# Side-chain swaps in an antibody against a YlxR domain-containing protein

The target, a YlxR domain-containing protein from Nitratifractor: MPVKKYPIRMCIACRNREPQHTLIRIQFESGQVMPYRGFGRSSYICRSCSQDSKRIKQLSKRFRIQEDVLVKLLKECTTDG

The starting antibody Fv, numbered sequentially along each chain: VH: DVQLKQSGPGLVQPSQSLSITCTVSGFSLTDSSVHWVRQSPGKGLEWLGVIFSTGLKFYNAAFISRLTISKDNSKSQVFFKMNSLQANDTGIYYCGRVDLEVKRSYWGQGTSVTVSS VL: DIQMTQTTSSLSASLGDRVTISCRASQDIYYYLNWYQQKPDGTVKLLIYYASELASGVPSRFSGSGSGTDYSLTISNLEQEDIATYFCQQTDGYPRTFGGGTKLEIK

Structure prediction before any mutation:
Amino acid sequence: MPVKKYPIRMCIACRNREPQHTLIRIQFESGQVMPYRGFGRSSYICRSCSQDSKRIKQLSKRFRIQEDVLVKLLKECTTDG
Amino acid sequence: DVQLKQSGPGLVQPSQSLSITCTVSGFSLTDSSVHWVRQSPGKGLEWLGVIFSTGLKFYNAAFISRLTISKDNSKSQVFFKMNSLQANDTGIYYCGRVDLEVKRSYWGQGTSVTVSS
Amino acid sequence: DIQMTQTTSSLSASLGDRVTISCRASQDIYYYLNWYQQKPDGTVKLLIYYASELASGVPSRFSGSGSGTDYSLTISNLEQEDIATYFCQQTDGYPRTFGGGTKLEIK
């Protein structure tokens, strides 16, 4: 079997697969979306979906979070290493 | 032109509190996080905590009982307060962030803290 | 907490040399690893993020590699300005944790 250099993860919005480091890493704790804490289950959103207003509207309903709060969270996770 | 500028006292007596203000420019605290790190001869670099754009905070468990991080978005200021300082808290305290969009780290100039015995 | 270990605390090398600095994590960190350069004046600069991605403005003689628990920073063609202390940092989880640093000197 070939060994890939980087893990590949799926965007939970568009289902496209990308290298893990190109994706925004988030976590759900008690039904609330937040930055990944470092343990437990993580989810991934690609940067293009985080910038797409239609995807943001869909995700905000799914996550039960206001759109403007979600956009700020995702931007922060993109810029915070 | 991202900058983080730190202010606060350099000499602290034992059991006293340390307060540092990190004033930021070139980015907004409403969509960015700020981390706190210290460097000491005995323990090297230690991450202390982060405050996120929403006000959510993660603290290093070793410091959570005596550390408070807060901010004022309108003044572009992040506040660091640590109580009950002892000699082994001597070191240089930094605010900073990594921005992976521009692929750079930004660090304050550091606040040198000496806890006299 | 994820412990990061740099077993070599200091290195001495000649101009033009190739040096490798090692960093080991206490568990898999899935390439979530940064390398920083701290100059003698105390200023800190990001060199590498996500184990092997070059930060902005960093010369190509710097490279990062590794996977799992074992990671390395390589400096090719050592130059005088590379006198610094080099730290690894895991970014897989909180708290963020750093290696103890490797001080590089030019002999």

Every structure and effect described here came from computer prediction, with nothing measured in a laboratory.

## Step 1: heavy-chain D31W and F58V

Together, D31W and F58V were predicted to impair binding. Heavy-chain Asp31 had formed a salt bridge with target Lys75, whereas tryptophan only grazed Glu76. Valine scarcely reached target Arg37, against which Phe58 had rested. Either loss could have mattered, and the starting design remained the template.

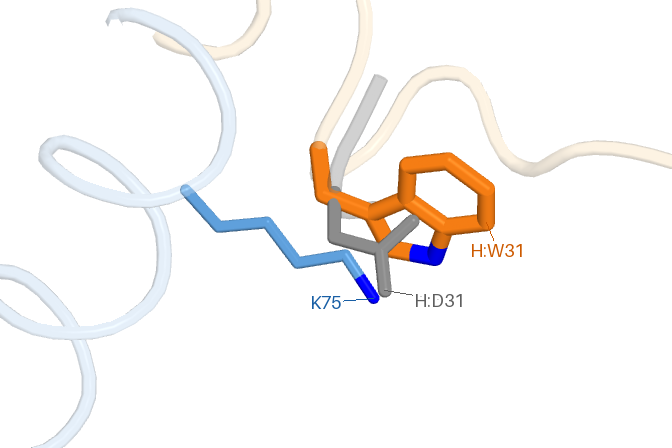
Heavy-chain D31W beside Lys75, with the old side chain gray, the new one orange and the target blue. These views use one predicted model apiece and draw its polar contacts as dashes; only those that persist from model to model count as bonds in the text.

## Step 2: heavy-chain F52W

F52W was computed to be favorable and entered the template. Phenylalanine had lain against target Pro35 and Glu76; tryptophan kept these contacts and added Cys77 and Asp80. Its larger ring probably filled this site more completely, although light-chain Tyr94 lost its hydrogen bond to target Asp80.

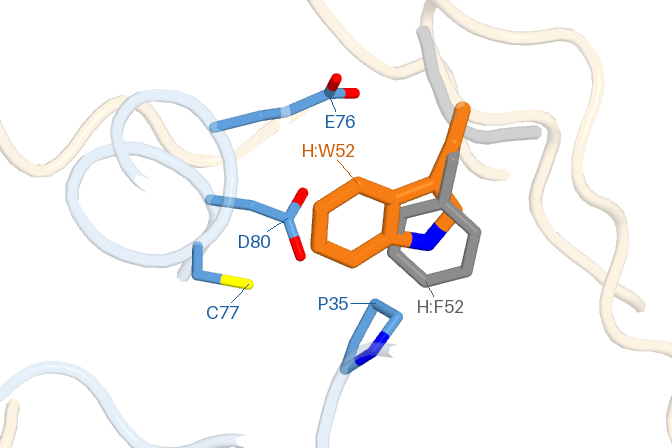
Heavy-chain F52W with target Pro35, Glu76, Cys77 and Asp80.

## Step 3: heavy-chain S53G and T54V, light-chain Y31L

With S53G, T54V and Y31L, the antibody was predicted to bind better, and all were carried forward. Heavy-chain Thr54 had lacked a consistent partner, but valine nestled against Lys72 and Leu73 on a target helix and hydrogen-bonded to Glu76 through its backbone. Gly53 kept only the backbone part of serine's bonding to Glu76. Light-chain Leu31 retained target Tyr6 but gave up Lys5 and Pro7. The new nonpolar contact plausibly outweighed these losses, though no swap was tested alone.

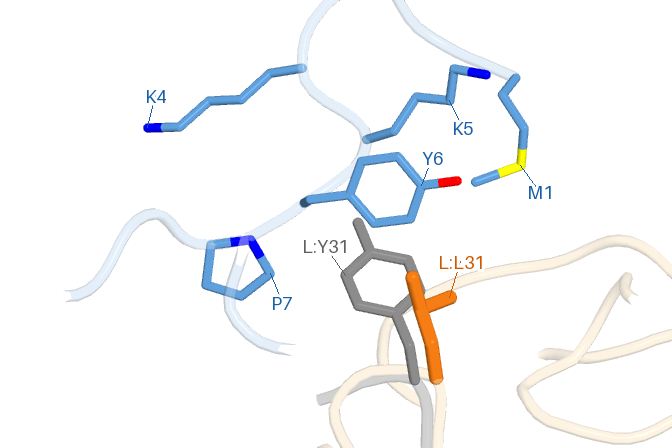
Light-chain Y31L near target Lys5, Tyr6 and Pro7.

## Step 4: heavy-chain L56K and D99Y, light-chain R96S

L56K, D99Y and R96S were predicted to destabilize the complex severely and were discarded. No reliable binding arrangement emerged, so only the old contacts offered clues. Heavy-chain Leu56 had covered target Pro35, Asp99 had brushed Thr79, and light-chain Arg96 had paired with target Asp80. Removing that charge pair or placing lysine beside proline might have been costly.

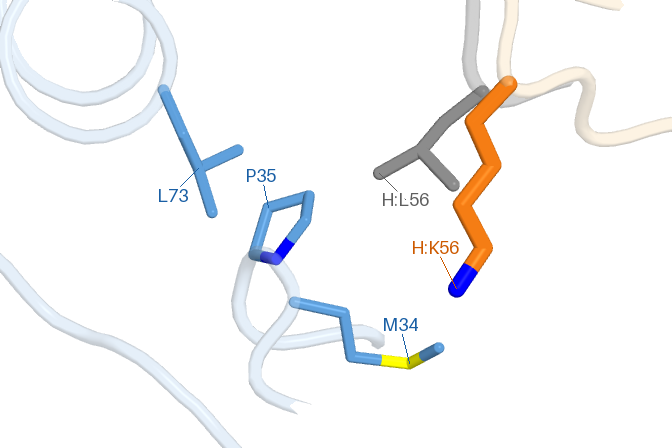
Heavy-chain L56K, laid onto the earlier design's pose, with target Met34, Pro35 and Leu73.

## Step 5: heavy-chain D31E and R97F

The D31E and R97F pair was computed to be unfavorable, leaving the template unchanged. Heavy-chain Asp31 by now only skimmed target Glu76, and glutamate stayed similarly peripheral. Phenylalanine lost Arg97's faint contact with target Thr79. Such small differences did not explain the result.

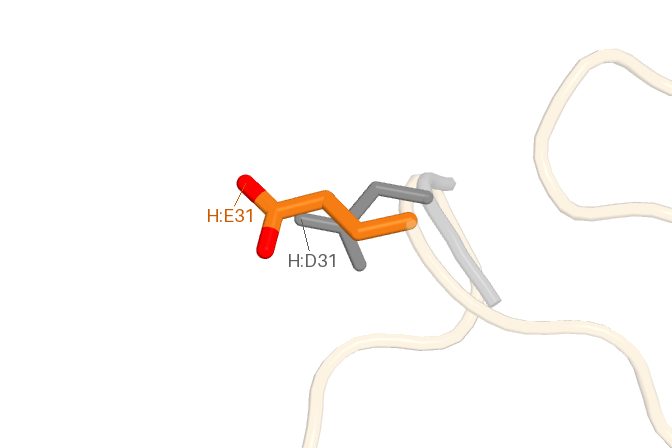
Heavy-chain D31E, with no target residue close enough to be drawn.

## Step 6: heavy-chain D99G

D99G was predicted to impair binding and was dropped. Aspartate had made only glancing contact with target Thr79, and glycine made no lasting contact. However, heavy-chain Ser33 and His35 both lost their hydrogen bonds to target Asp80. Asp99 may therefore have helped indirectly, by shaping CDR-H3 around the target's tail.

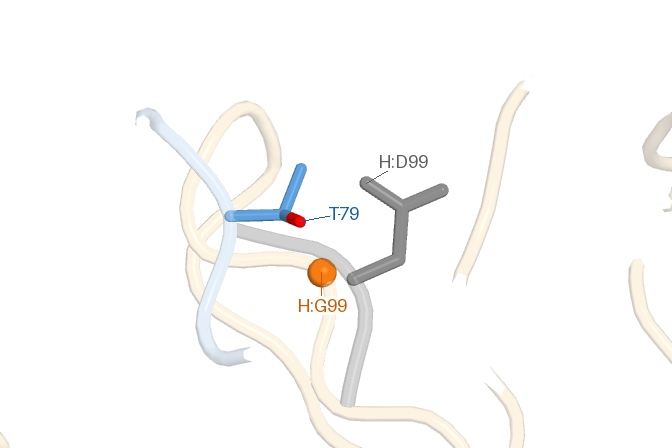
Heavy-chain D99G beside target Thr79.

## Step 7: heavy-chain W52Y

W52Y was computed to be about neutral, so the template kept tryptophan. Tyrosine still met target Pro35 and Glu76, lost Leu73 and Cys77, and hydrogen-bonded to Asp80 instead of resting against it. That bond, which phenylalanine's ring could not offer, may have compensated for the smaller surface.

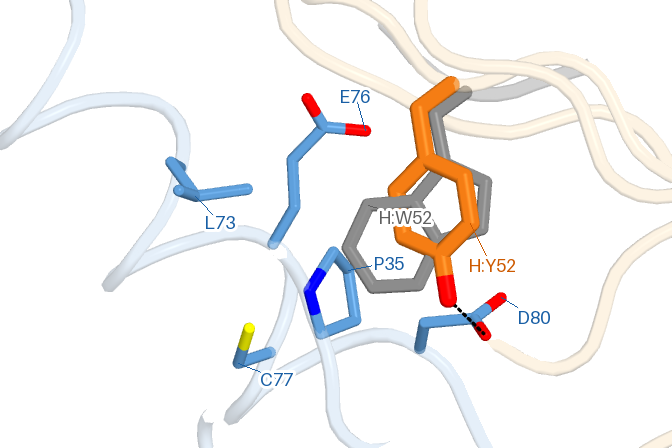
Heavy-chain W52Y among target Pro35, Leu73, Glu76, Cys77 and Asp80.

## Step 8: heavy-chain W52M and V54Q

The variant carrying W52M and V54Q was predicted to bind far worse and was set aside. Methionine kept only target Pro35 and Glu76. Glutamine kept Lys72 but lost Leu73 and the backbone bond to Glu76. Target Asp80 also lost its salt bridge with light-chain Arg96. The flexible replacements probably braced the target helix less well.

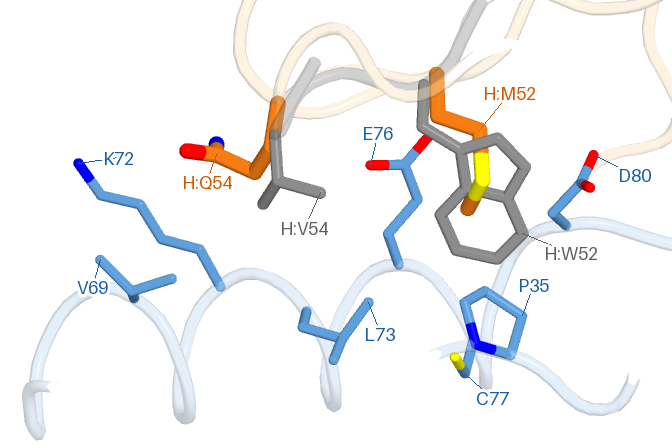
Heavy-chain W52M and V54Q near target Pro35, Lys72, Leu73, Glu76 and Asp80.

## Step 9: heavy-chain T30I, light-chain G93E and R96K

T30I, G93E and R96K left predicted binding essentially unchanged and were not retained. Heavy-chain Ile30, like threonine, hardly reached target Lys72. Light-chain Glu93 leaned on target Gly38, which glycine had only brushed. Lys96 preserved the salt bridge to target Asp80 and added a hydrogen bond to Gly81's backbone, suggesting that either basic residue could serve.

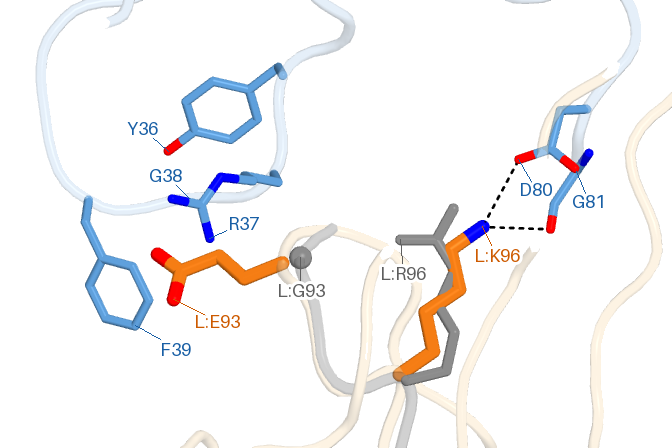
Light-chain G93E and R96K near target Arg37, Gly38, Asp80 and Gly81.

## Step 10: heavy-chain G53S and F58H, light-chain N34D

Combining G53S, F58H and N34D was computed to be strongly unfavorable, and the template stood. The complex could not be modelled with confidence. Previously, heavy-chain Gly53 had bonded to target Glu76, Phe58 had covered Pro35 and Arg37, and light-chain Asn34 had grazed Gly81. Since the starting design accommodated Ser53, likelier causes were the more polar ring at 58 or an added acid near the target's acidic tail.

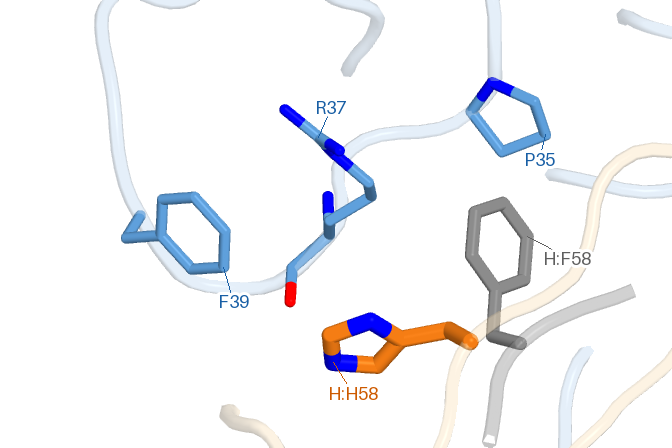
Heavy-chain F58H beside target Pro35, Arg37 and Phe39.

## Step 11: heavy-chain V98T

V98T was predicted to bind about as well as the template and was not adopted. Like valine, threonine sat against target Gly81 and shared a backbone-to-backbone hydrogen bond with it. Their similar branched shapes apparently served equally well.

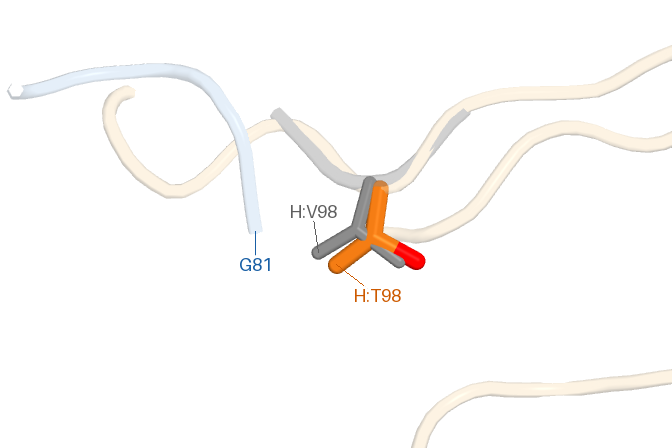
Heavy-chain V98T beside target Gly81.

## Step 12: heavy-chain S32G, S33Y and L100G

S32G, S33Y and L100G were predicted to impair binding greatly and were rejected. Position 32 stayed marginal to target Glu76. Tyr33 exchanged serine's hydrogen bond to Asp80 for new contacts along Thr79 to Gly81, while Gly100 lost leucine's close fit there and its backbone bond to Thr79. Heavy-chain His35 and Val98 also lost their bonds to this tail, which may have been both crowded and poorly supported.

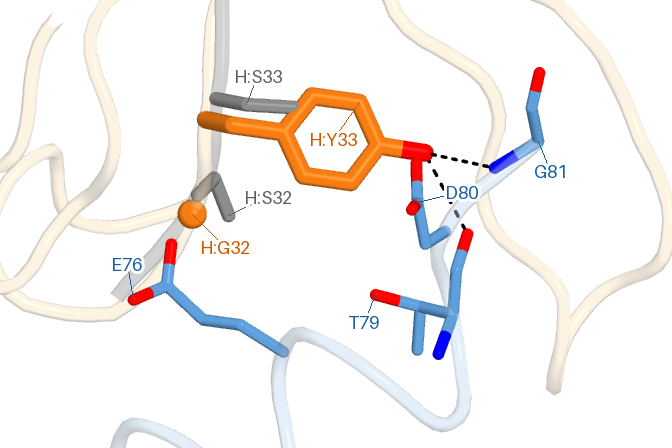
Heavy-chain S33Y and S32G with target Glu76, Thr79, Asp80 and Gly81.

## Step 13: light-chain Y94H

Y94H was predicted to destabilize the complex, so tyrosine stayed. Histidine preserved tyrosine's contacts with target Arg37 and even added a hydrogen bond to its backbone. Elsewhere, light-chain Tyr50 lost target Tyr6, and Asp92 lost its backbone bond to Arg25. The smaller ring may have shifted the light chain, though the local contacts offered no explanation.

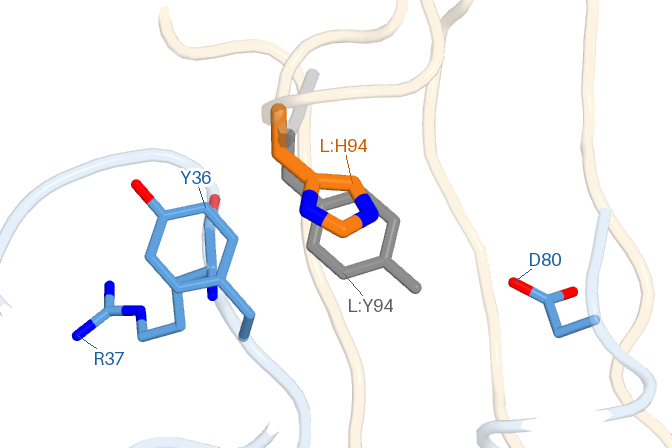
Light-chain Y94H near target Tyr36, Arg37 and Asp80.

## Step 14: light-chain Y30E and E53F

Y30E and E53F were jointly predicted to improve binding, and both joined the template. Light-chain Tyr30 had only skirted target Pro7, Arg9 and Gln20; glutamate formed salt bridges with Arg9 and Arg25 and a backbone hydrogen bond to Gln20. Phenylalanine, replacing a glutamate that had no regular partner, settled against target Tyr6 and His21. Matching acid to arginines and ring to rings could both have contributed.

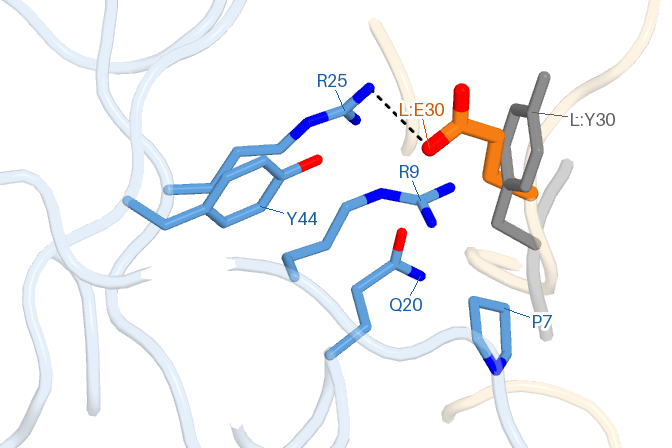
Light-chain Y30E with target Pro7, Arg9, Gln20, Arg25 and Tyr44.

## Step 15: heavy-chain D31E and L56F

The pairing of D31E and L56F was computed to make little difference and was left out. Glu31, like aspartate, only skimmed target Glu76. Phe56 extended leucine's contact with Pro35 to Met34 and Leu73, yet the broader coverage brought no evident net gain.

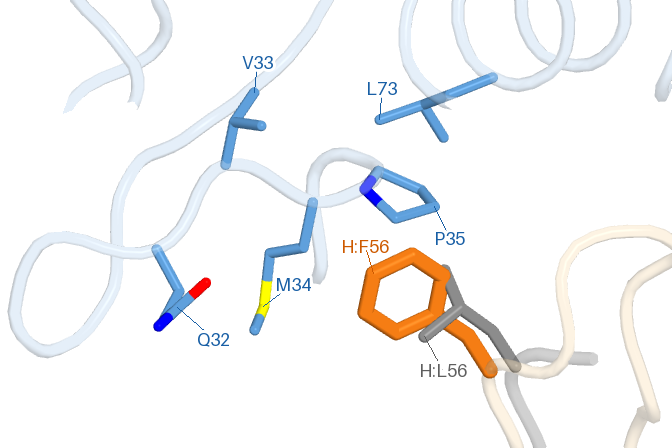
Heavy-chain L56F near target Met34, Pro35 and Leu73.

## Step 16: heavy-chain T30F, S33F and L56I

With T30F, S33F and L56I, the antibody was predicted to bind much worse, so the template held. Position 30 stayed at the fringe of target Lys72, and Ile56 traded Pro35 for Met34. Phe33 pressed against target Thr79 and Asp80 but could not replace serine's hydrogen bond. Heavy-chain Val98 lost its backbone bond to Gly81, as in step 12, hinting that a ring at 33 displaced the tail.

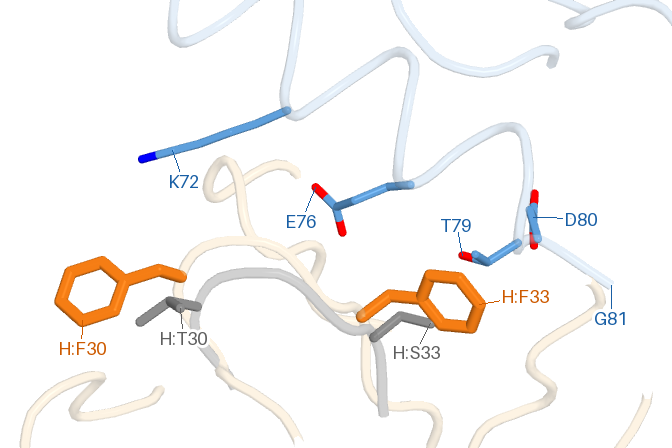
Heavy-chain S33F and T30F near target Lys72, Glu76, Thr79, Asp80 and Gly81.

## The resulting design

The best design combined heavy-chain F52W, S53G and T54V with light-chain Y30E, Y31L and E53F. It was predicted to bind far better than the starting antibody, with a confidently modelled interface.

Its sequence: VH: DVQLKQSGPGLVQPSQSLSITCTVSGFSLTDSSVHWVRQSPGKGLEWLGVIWGVGLKFYNAAFISRLTISKDNSKSQVFFKMNSLQANDTGIYYCGRVDLEVKRSYWGQGTSVTVSS VL: DIQMTQTTSSLSASLGDRVTISCRASQDIELYLNWYQQKPDGTVKLLIYYASFLASGVPSRFSGSGSGTDYSLTISNLEQEDIATYFCQQTDGYPRTFGGGTKLEIK

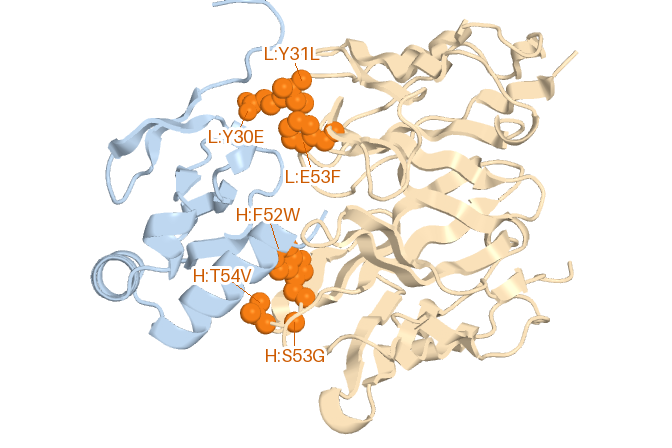
The whole final complex, with the target pale blue, the binder pale orange and side chains differing from the start as orange spheres.

## What this target wants from a binder

The predictions favored a snug, polar cradle for the target's tail. Heavy-chain Ser33 and His35 and a positive charge at light-chain 96 held Asp80, while heavy-chain Val98 (or threonine) and Leu100 bonded to the tail's backbone.

Around target Pro35 and the Lys72 to Cys77 helix, they favored tryptophan or tyrosine at heavy-chain 52, with nonpolar neighbors such as Val54, Leu56 and Phe58. Target Arg37 was best matched by tyrosine at light-chain 94. The preferred light chain also offered acids at 30 and 92 to the Arg9 and Arg25 patch, and aromatic rings at 50 and 53 to Tyr6 and His21.

The predictions argued against glycine at heavy-chain 99 and histidine at light-chain 94. Less certainly, because these swaps came in groups, they disfavored bulky rings at heavy-chain 33, removing the side chain at 100, flexible or polar replacements in the CDR-H2 nonpolar patch, and losing the positive charge beside target Asp80.